# Shaping a minibinder for glucosamine 6-phosphate N-acetyltransferase

The target is glucosamine 6-phosphate N-acetyltransferase.

Target sequence: AENMQHLKNPFMILWSLFVVEDTKLGAIVATATLVIEHKFTHSCAKRGRIEDVVVSGDCRGKQLGKLLMSTLTLLSKRLNCYKITLECLPKNVAFYTKFGYSVSEENYMYQRFFN

Starting binder: MIIRPIFRLRIDDDGDIELTIVVYEEDDDEVEYRAFKFIWKDGKLELEEESDPDKEGKESDEADRVAYLLKEALMEVLLELLE

Predicted structure:
């Protein structure tokens, strides 16, 4: 029986906000969000999704971006996600490729609703 | 149950790093939270402050586990970046 694991197994949408603050500037210099998506396929596996990555231009050096991306990628792995995804502009593909991300063969499709 | 961690990493001009983690846990319309403060010292993130464990009958094991995973992941990355 799996009653303890069943009671302790969180079925949640995890929205994690990551903020990096430079105290001398009194300003936020980097942010990102990690979303955990629960799937009904593959035995209810989990997928990570990174959204809204913003790094300040004046403190952008590759270190802040590397810090956020490496931490979120590792965290997704430790949360037992079978993959992690994100969407980016074509000009940013090379940046994410450094962290082991690959360009998908699938397209991002949207439909806008108007009132 | 919904768990929502928030990371705040603060970096000062002396290079000191402070990590604050607040984990909100919502279950059956009840919201609880746990807060942790770590300081980067001697190559480690060391716990400096923790929210009061006065939560009676707390179901915060998952919040602690998530906070620990976040702290350990960040520490591993910081070690690679600062070496």
């Amino acid at each position: 029986a799996e009653n303890m694991q069943h009671l302790k197994n969180p079925f949640m949408i995890l929205w994690s906000l990551f903020v990096v603050e430079d105290t001398k500037l009194g300003a936020i210099v980097a942010t990102a969000t990690l979303v955990i998506e629960h799937k009904f396929t593959h035995s209810c596996a989990k997928r990570g999704r990174i959204e809204d990555v913003v790094v300040s231009g004046d403190c952008r050096g590759k270190q802040l971006g590397k810090l956020l991306m490496s931490t979120l990628t590792l965290l997704s792995k430790r949360l037992n996600c079978y993959k992690i995804t994100l969407e980016c502009l074509p000009k940013n593909v090379a940046f994410y490729t450094k962290f082991g991300y690959s360009v998908s063969e699938e397209n991002y499709m949207y439909q806008r609703f108007f009132n | 149950m919904i768990i929502r961690p928030i990371f705040r990493l603060r970096i000062d001009d002396d290079g000191d790093i402070e990590l604050t983690i607040v984990v909100y846990e919502e279950d059956d319309d009840e919201v609880e939270y746990r807060a942790f403060k770590f300081i980067w010292k001697d190559g480690k993130l060391e716990l400096e402050e923790e929210s009061d464990p006065d939560k009676e009958g707390k179901e915060s094991d998952e919040a602690d586990r998530v906070a620990y995973l976040l702290k350990e992941a960040l520490m591993e990355v910081l070690l690679e970046l600062l070496e």

All structures and outcomes here come from computation, not from experiment.

## The binder's helix and paired strand

Q: In trial 1, would changing the binder's E to D at position 62, L to F at 74 and L to I at 81 strengthen its grip?

A: No, the predicted grip weakens. Binder D62 reaches target F11, and I81 keeps leucine's contacts with target K66 and L67. However, F74 loses target T71, and binder L70 and L78 lose their packing too, suggesting a less snug helix. The starting design remains the running best.

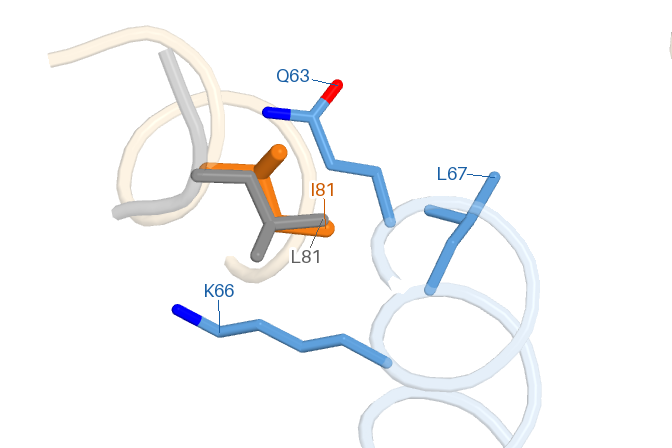
L to I at position 81 near target Q63, K66 and L67, with the old side chain gray, the new one orange and target residues blue. Throughout, dashed lines are the polar contacts of just the one model drawn; the text goes by what most predictions agree on, which may be fewer bonds.

Q: Does trial 2, with L to A at position 9, I to L at 11 and L to Q at 70, enhance binding?

A: No, predicted binding drops sharply, and no reliable complex emerges. Originally, binder L9 and I11 rest on target V20, and L70 on target F18. Stripping hydrophobic surface from this patch may be responsible, but no substitution is isolated.

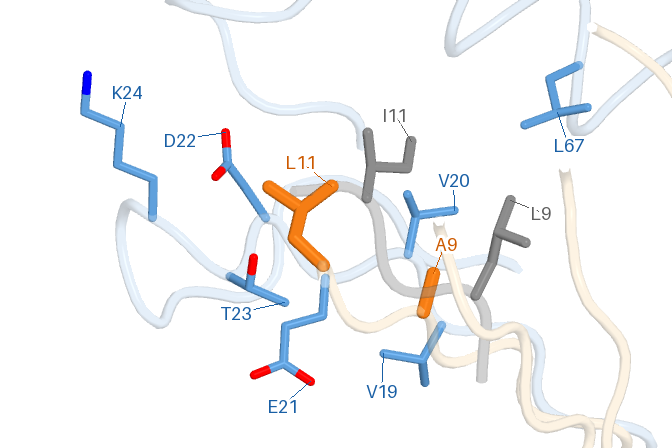
I to L at position 11 and L to A at 9, overlaid on the earlier pose near target V20 and L67.

Q: True or false: trial 3, with I to F at position 2, I to A at 11 and D to Y at 13, costs some binding.

A: True, binding is predicted to fall. Binder F2 settles against target M12, and Y13 still meets target K24. Binder A11 keeps its backbone hydrogen bonds but no longer reaches target V20, so alanine may be too short here.

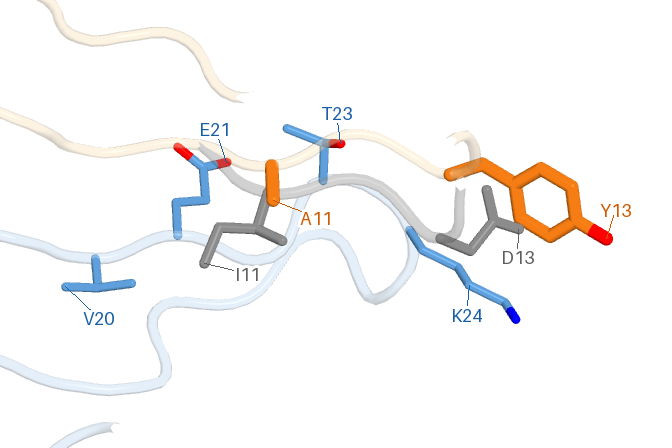
I to A at position 11 and D to Y at 13, with target V20, E21, T23 and K24.

Q: In trial 4, would R to L at position 4, L to V at 9 and D to N at 12 tighten the grip?

A: No, the modelled grip loosens. Binder L4 gains packing on target W15 and V9 on target F18, while position 12 still only grazes target T23. Losses elsewhere may outweigh this, including the salt bridge from binder R8 to target E21.

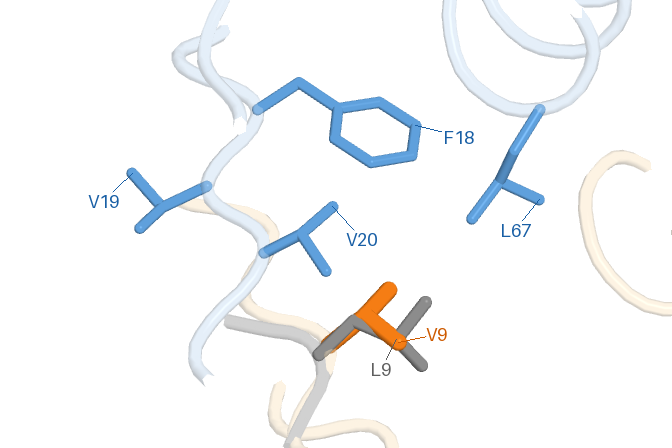
L to V at position 9, with target F18, V19, V20 and L67.

## Facing the target's helix

Q: Does trial 5, with I to L at position 2, L to K at 74 and L to V at 81, improve binding?

A: No, computed binding is far poorer, and the binder cannot be placed with confidence. In the running best, L74 touches target L67 and T71, and L81 touches target K66 and L67. Burying lysine's charge in this largely nonpolar setting is a plausible cause.

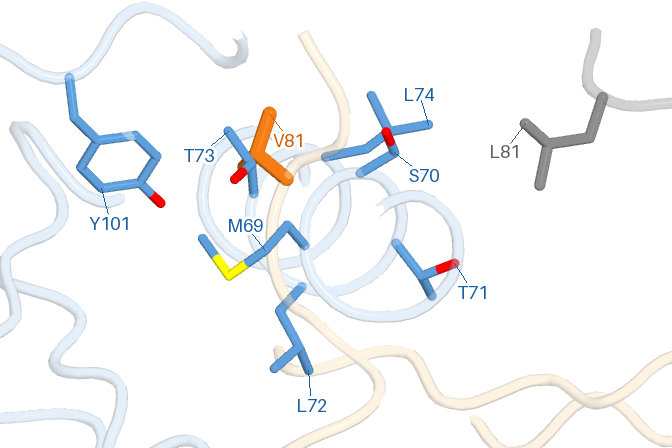
L to V at position 81, overlaid on the earlier pose, with target S70, T71 and L74.

Q: True or false: trial 6, with I to V at position 3, L to H at 74 and V to T at 77, sacrifices binding.

A: True, the predicted loss is large, with no dependable pose. Valine shortens a side chain that meets target M12 and L14. Histidine and threonine bring polar atoms to positions facing target L67 and T71, where they may lack hydrogen-bond partners.

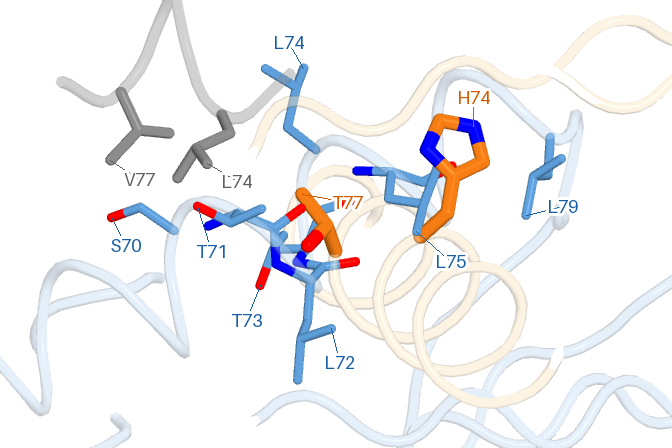
V to T at position 77 and L to H at 74, overlaid on the earlier pose, with target S70, T71 and L74.

Q: In trial 7, would F to I at position 7, D to E at 61 and A to V at 73 strengthen the grip?

A: Yes, predicted binding strengthens, and all three substitutions enter the running best. Binder A73 touched only target L74, whereas V73 also reaches target T71, L75 and R78. Binder I7 preserves the strand pairing and the contact with target F18, and E61 has no lasting contact. Fuller packing at 73 is the likeliest explanation, though it is not tested alone.

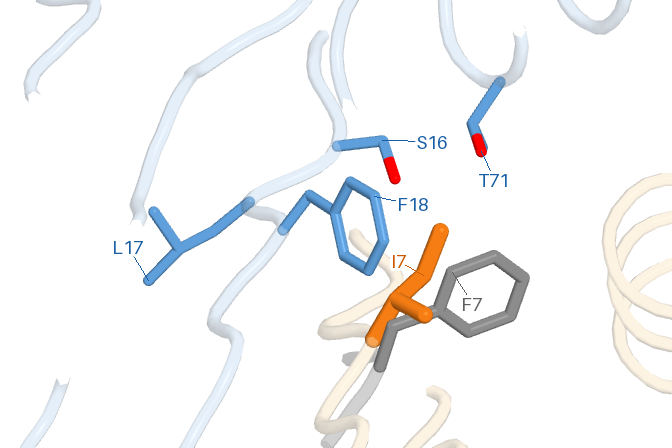
F to I at position 7, with target S16, L17, F18 and T71.

Q: Does trial 8, with R to Q at position 8 and L to F at both 74 and 81, enhance binding?

A: No, it reduces predicted binding. Binder Q8 replaces a salt bridge to target E21 with a hydrogen bond. Binder F74 adds target F18, while F81 trades target K66 for Q63. The lost charge pairing or the bulk at 81 could be the cost.

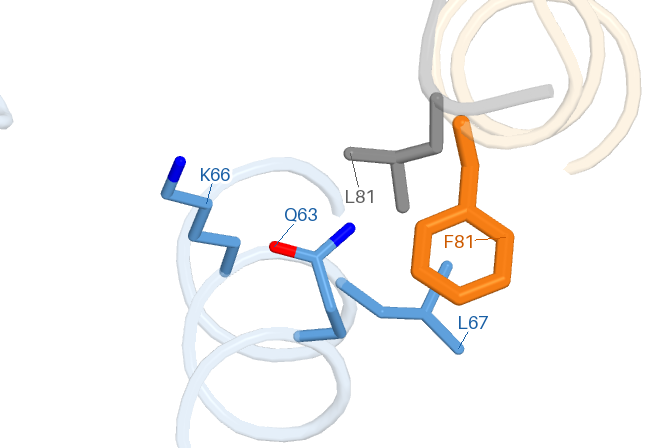
L to F at position 81, with target Q63, K66 and L67.

## The strand's ends and the neighbouring helix

Q: True or false: trial 9, with R to I at position 4, P to Y at 5 and L to Y at 74, costs binding.

A: True, modelled binding falls steeply, leaving no trustworthy pose. In the running best, R4 lies against target W15, while P5 fits against target I13 and S16 and pairs with target L17. A large ring at 5 may crowd that pairing.

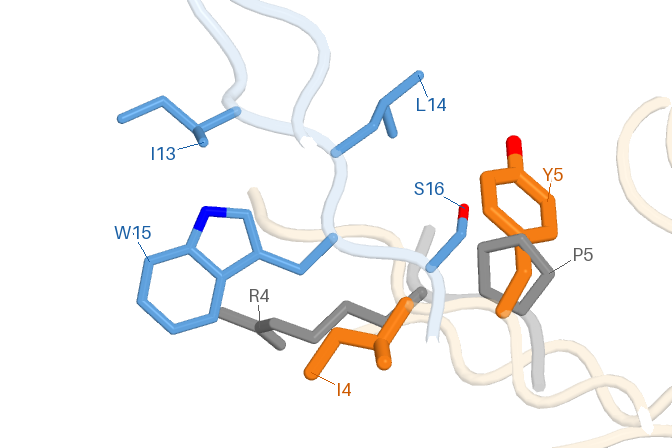
P to Y at position 5 and R to I at 4, with target I13 through S16.

Q: In trial 10, would R to M at position 10, D to M at 13 and L to K at 81 firm up the grip?

A: No, the expected grip is weaker. Both methionines retain their packing, but M10 cannot form arginine's salt bridge to target E21. Binder K81 gives up close contact with target K66 and L67. A new salt bridge from binder D14 to target K24 apparently does not compensate.

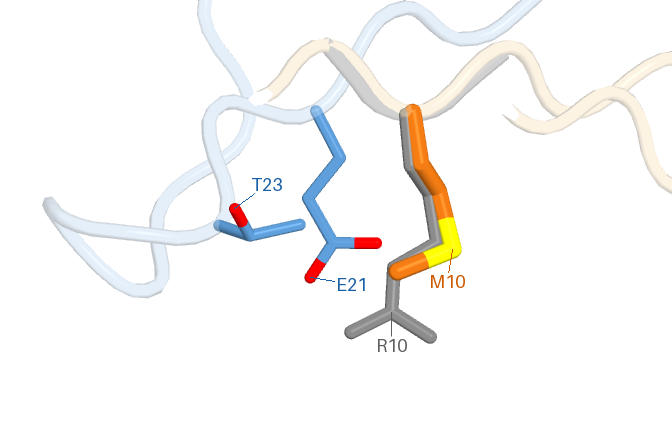
R to M at position 10, with target E21 and T23.

Q: Does trial 11, with R to A at position 65, L to R at 69 and V to Y at 77, improve binding?

A: No, predicted binding is much worse, and the binder's placement is uncertain. Binder R65 had no stable contact, but L69 lay against target L75, R78 and L79, and V77 against target S70 and T71. The new arginine may repel target R78, and tyrosine may not fit between the helices.

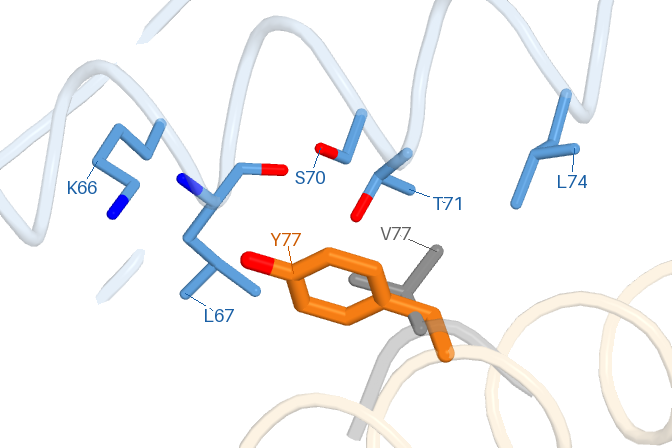
V to Y at position 77, with target L67, S70, T71 and L74.

Q: True or false: trial 12, with I to E at position 2, E to V at 62 and V to A at 77, gives up binding.

A: True, and the computed loss is large. Binder A77 still meets target S70 and T71, but E2 only brushes target L14, and V62 leaves target F11. Binder M1 and I3 lose their backbone hydrogen bonds to target M12, suggesting that the start of the strand peels away.

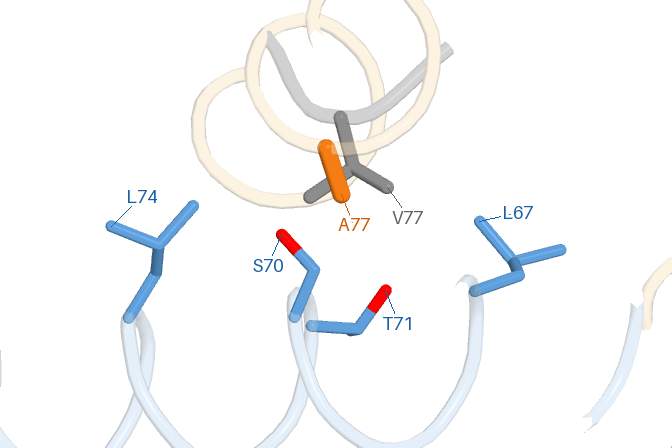
V to A at position 77, with target L67, S70, T71 and L74.

## Along the target's strand

Q: In trial 13, would L to W at position 9, D to R at 13 and E to Q at 59 strengthen the grip?

A: No, the predicted grip weakens greatly. Binder W9 adds target V20, and position 59 stays out of steady contact. Binder R13 leaves target K24, perhaps through charge repulsion. Binder M1 and I3 also lose contacts, a distant effect the local changes do not explain.

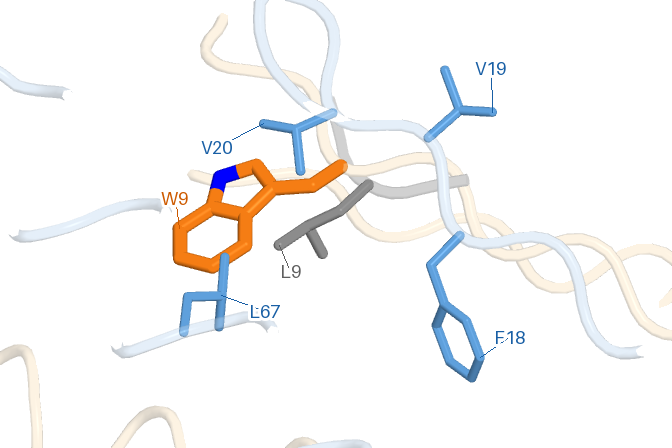
L to W at position 9, with target F18, V19, V20 and L67.

Q: Does trial 14, with I to T at position 2, L to S at 9 and E to R at 62, enhance binding?

A: No, it greatly reduces modelled binding. Binder S9 keeps its backbone bonds to target V19 and E21 but loses target L67. Binder T2 and R62 release target L14 and F11, respectively. Backbone pairing seems to need hydrophobic packing around it.

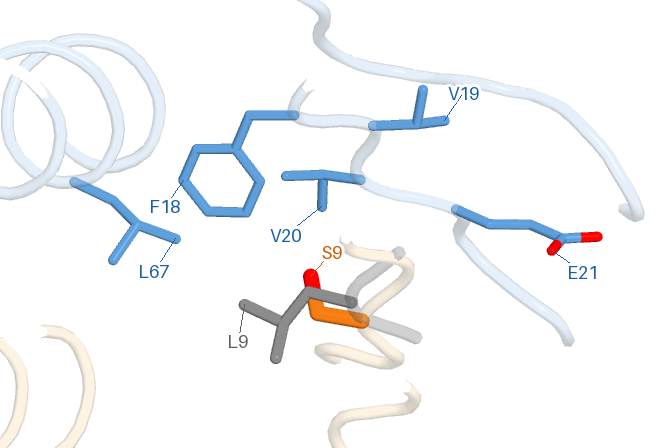
L to S at position 9, with target V19, E21 and L67.

Q: True or false: trial 15, with D to L at position 12, K to R at 58 and L to Y at 74, costs binding.

A: False; predicted binding stays about level, and the running best is unchanged. Binder positions 12 and 58 make little contact before or after. Binder Y74 keeps target T71 and adds target F18. Its tolerance here points to position 4 or 5 as the trouble in trial 9.

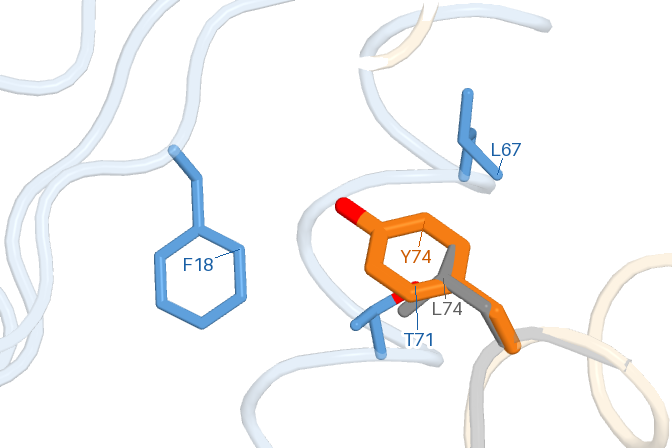
L to Y at position 74, with target F18, L67 and T71.

Q: In trial 16, would R to N at position 4, P to S at 5 and I to L at 11 tighten the grip?

A: Yes, the predicted grip tightens, and this variant becomes the running best. Binder N4 hydrogen-bonds to target W15 and the target's L14 backbone. Unlike proline, S5 has a backbone NH to donate, and it adds pairing with target W15 as well as a hydrogen bond to target S16. Binder L11 picks up target V20. Any of these gains may contribute.

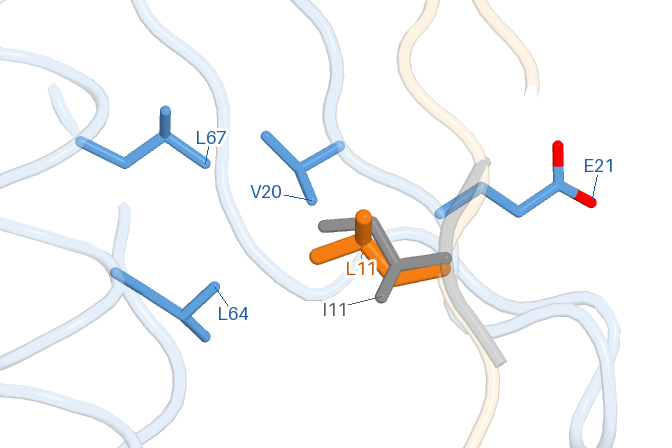
I to L at position 11, with target V20, E21, L64 and L67.

## The hydrophobic middle of the interface

Q: Does trial 17, with L to A at position 9, V to L at 66 and V to A at 73, improve binding?

A: No, computed binding declines. Binder A9 loses target F18 and L67, L66 leaves target F11, and A73 retains only target L74. The alanines probably leave space unfilled, in keeping with trial 7.

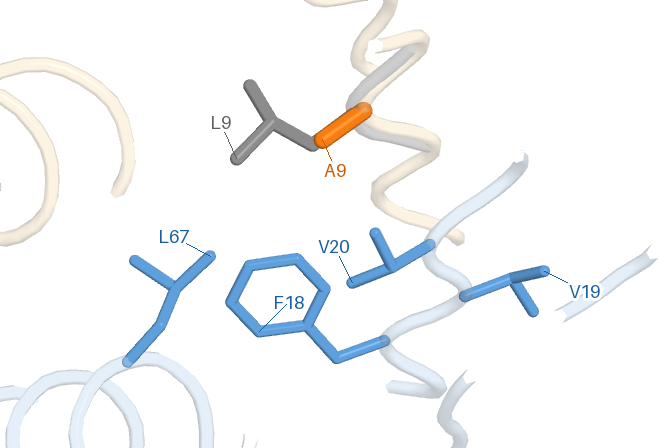
L to A at position 9, with target F18, V19, V20 and L67.

Q: True or false: trial 18, with M to T at position 1, L to M at 70 and V to F at 73, sacrifices binding.

A: True, a large loss is predicted. Binder T1 and M70 keep the earlier contacts, but F73 loses target T71, and binder L69 loses target L79. The ring may wedge the helices apart, although these modest contact changes hardly explain so large a drop.

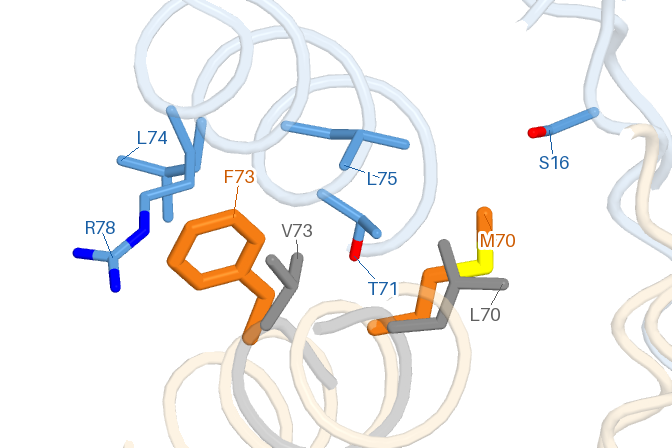
V to F at position 73 and L to M at 70, with target T71, L74, L75 and R78.

Q: In trial 19, would L to D at position 9, E to D at 62 and L to F at 69 strengthen the grip?

A: No, the modelled grip is far weaker, and the binder sits differently. Binder F69 still meets target L75, R78 and L79, but D62 loses target F11, and D9 loses both packing and strand pairing. A charge beside target F18 and L67 is probably costly to bury.

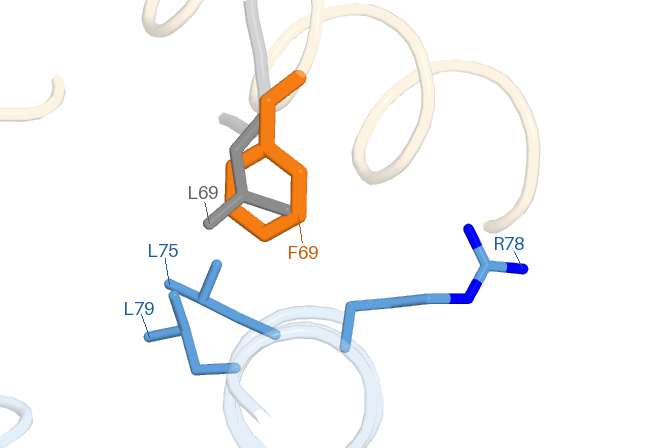
L to F at position 69, with target L75, R78 and L79.

## The whole interface

The overall best comes from trial 16 and also carries the substitutions of trial 7. It is predicted to bind far better than the starting design, with a confidently modelled interface.

Final binder: MIINSIIRLRLDDDGDIELTIVVYEEDDDEVEYRAFKFIWKDGKLELEEESDPDKEGKESEEADRVAYLLKEVLMEVLLELLE

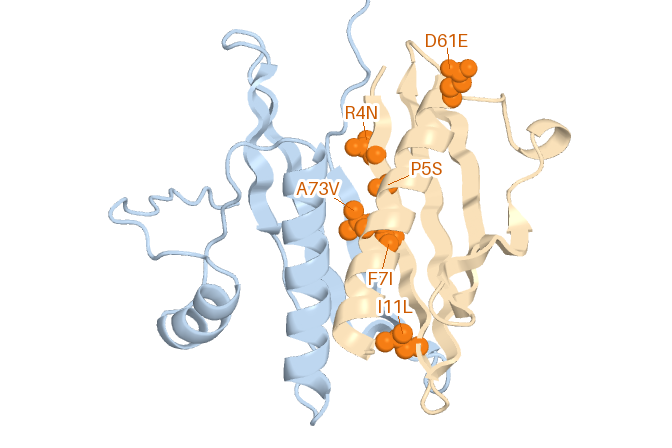
The final complex, with the target pale blue, the binder pale orange and side chains that differ from the start as orange spheres.

The predictions favor a binder strand whose backbone pairs along target M12 to T23. Since substitutions come in groups, the preferences at each position are inferences. They point to hydrophobic side chains at binder positions 2, 3 and 7, small hydrogen-bonding ones at 4 and 5, and leucines at 9 and 11 to cover target F18, V20 and L67. Binder R10 and D13 complement the charges of target E21 and K24.

On the binder's helix, the favored arrangement sets E62 and V66 against target F11, and E76 opposite target R78. Binder L69, V73, V77 and L81 supply moderately sized nonpolar side chains along the target's helix, and binder position 74 accepts leucine or tyrosine. The predictions argue against shrinking position 9 or 11, putting polar residues at 2 or 9, adding positive charge at 13, 69, 74 or 81, and placing large rings at 5, 9, 73 or 77.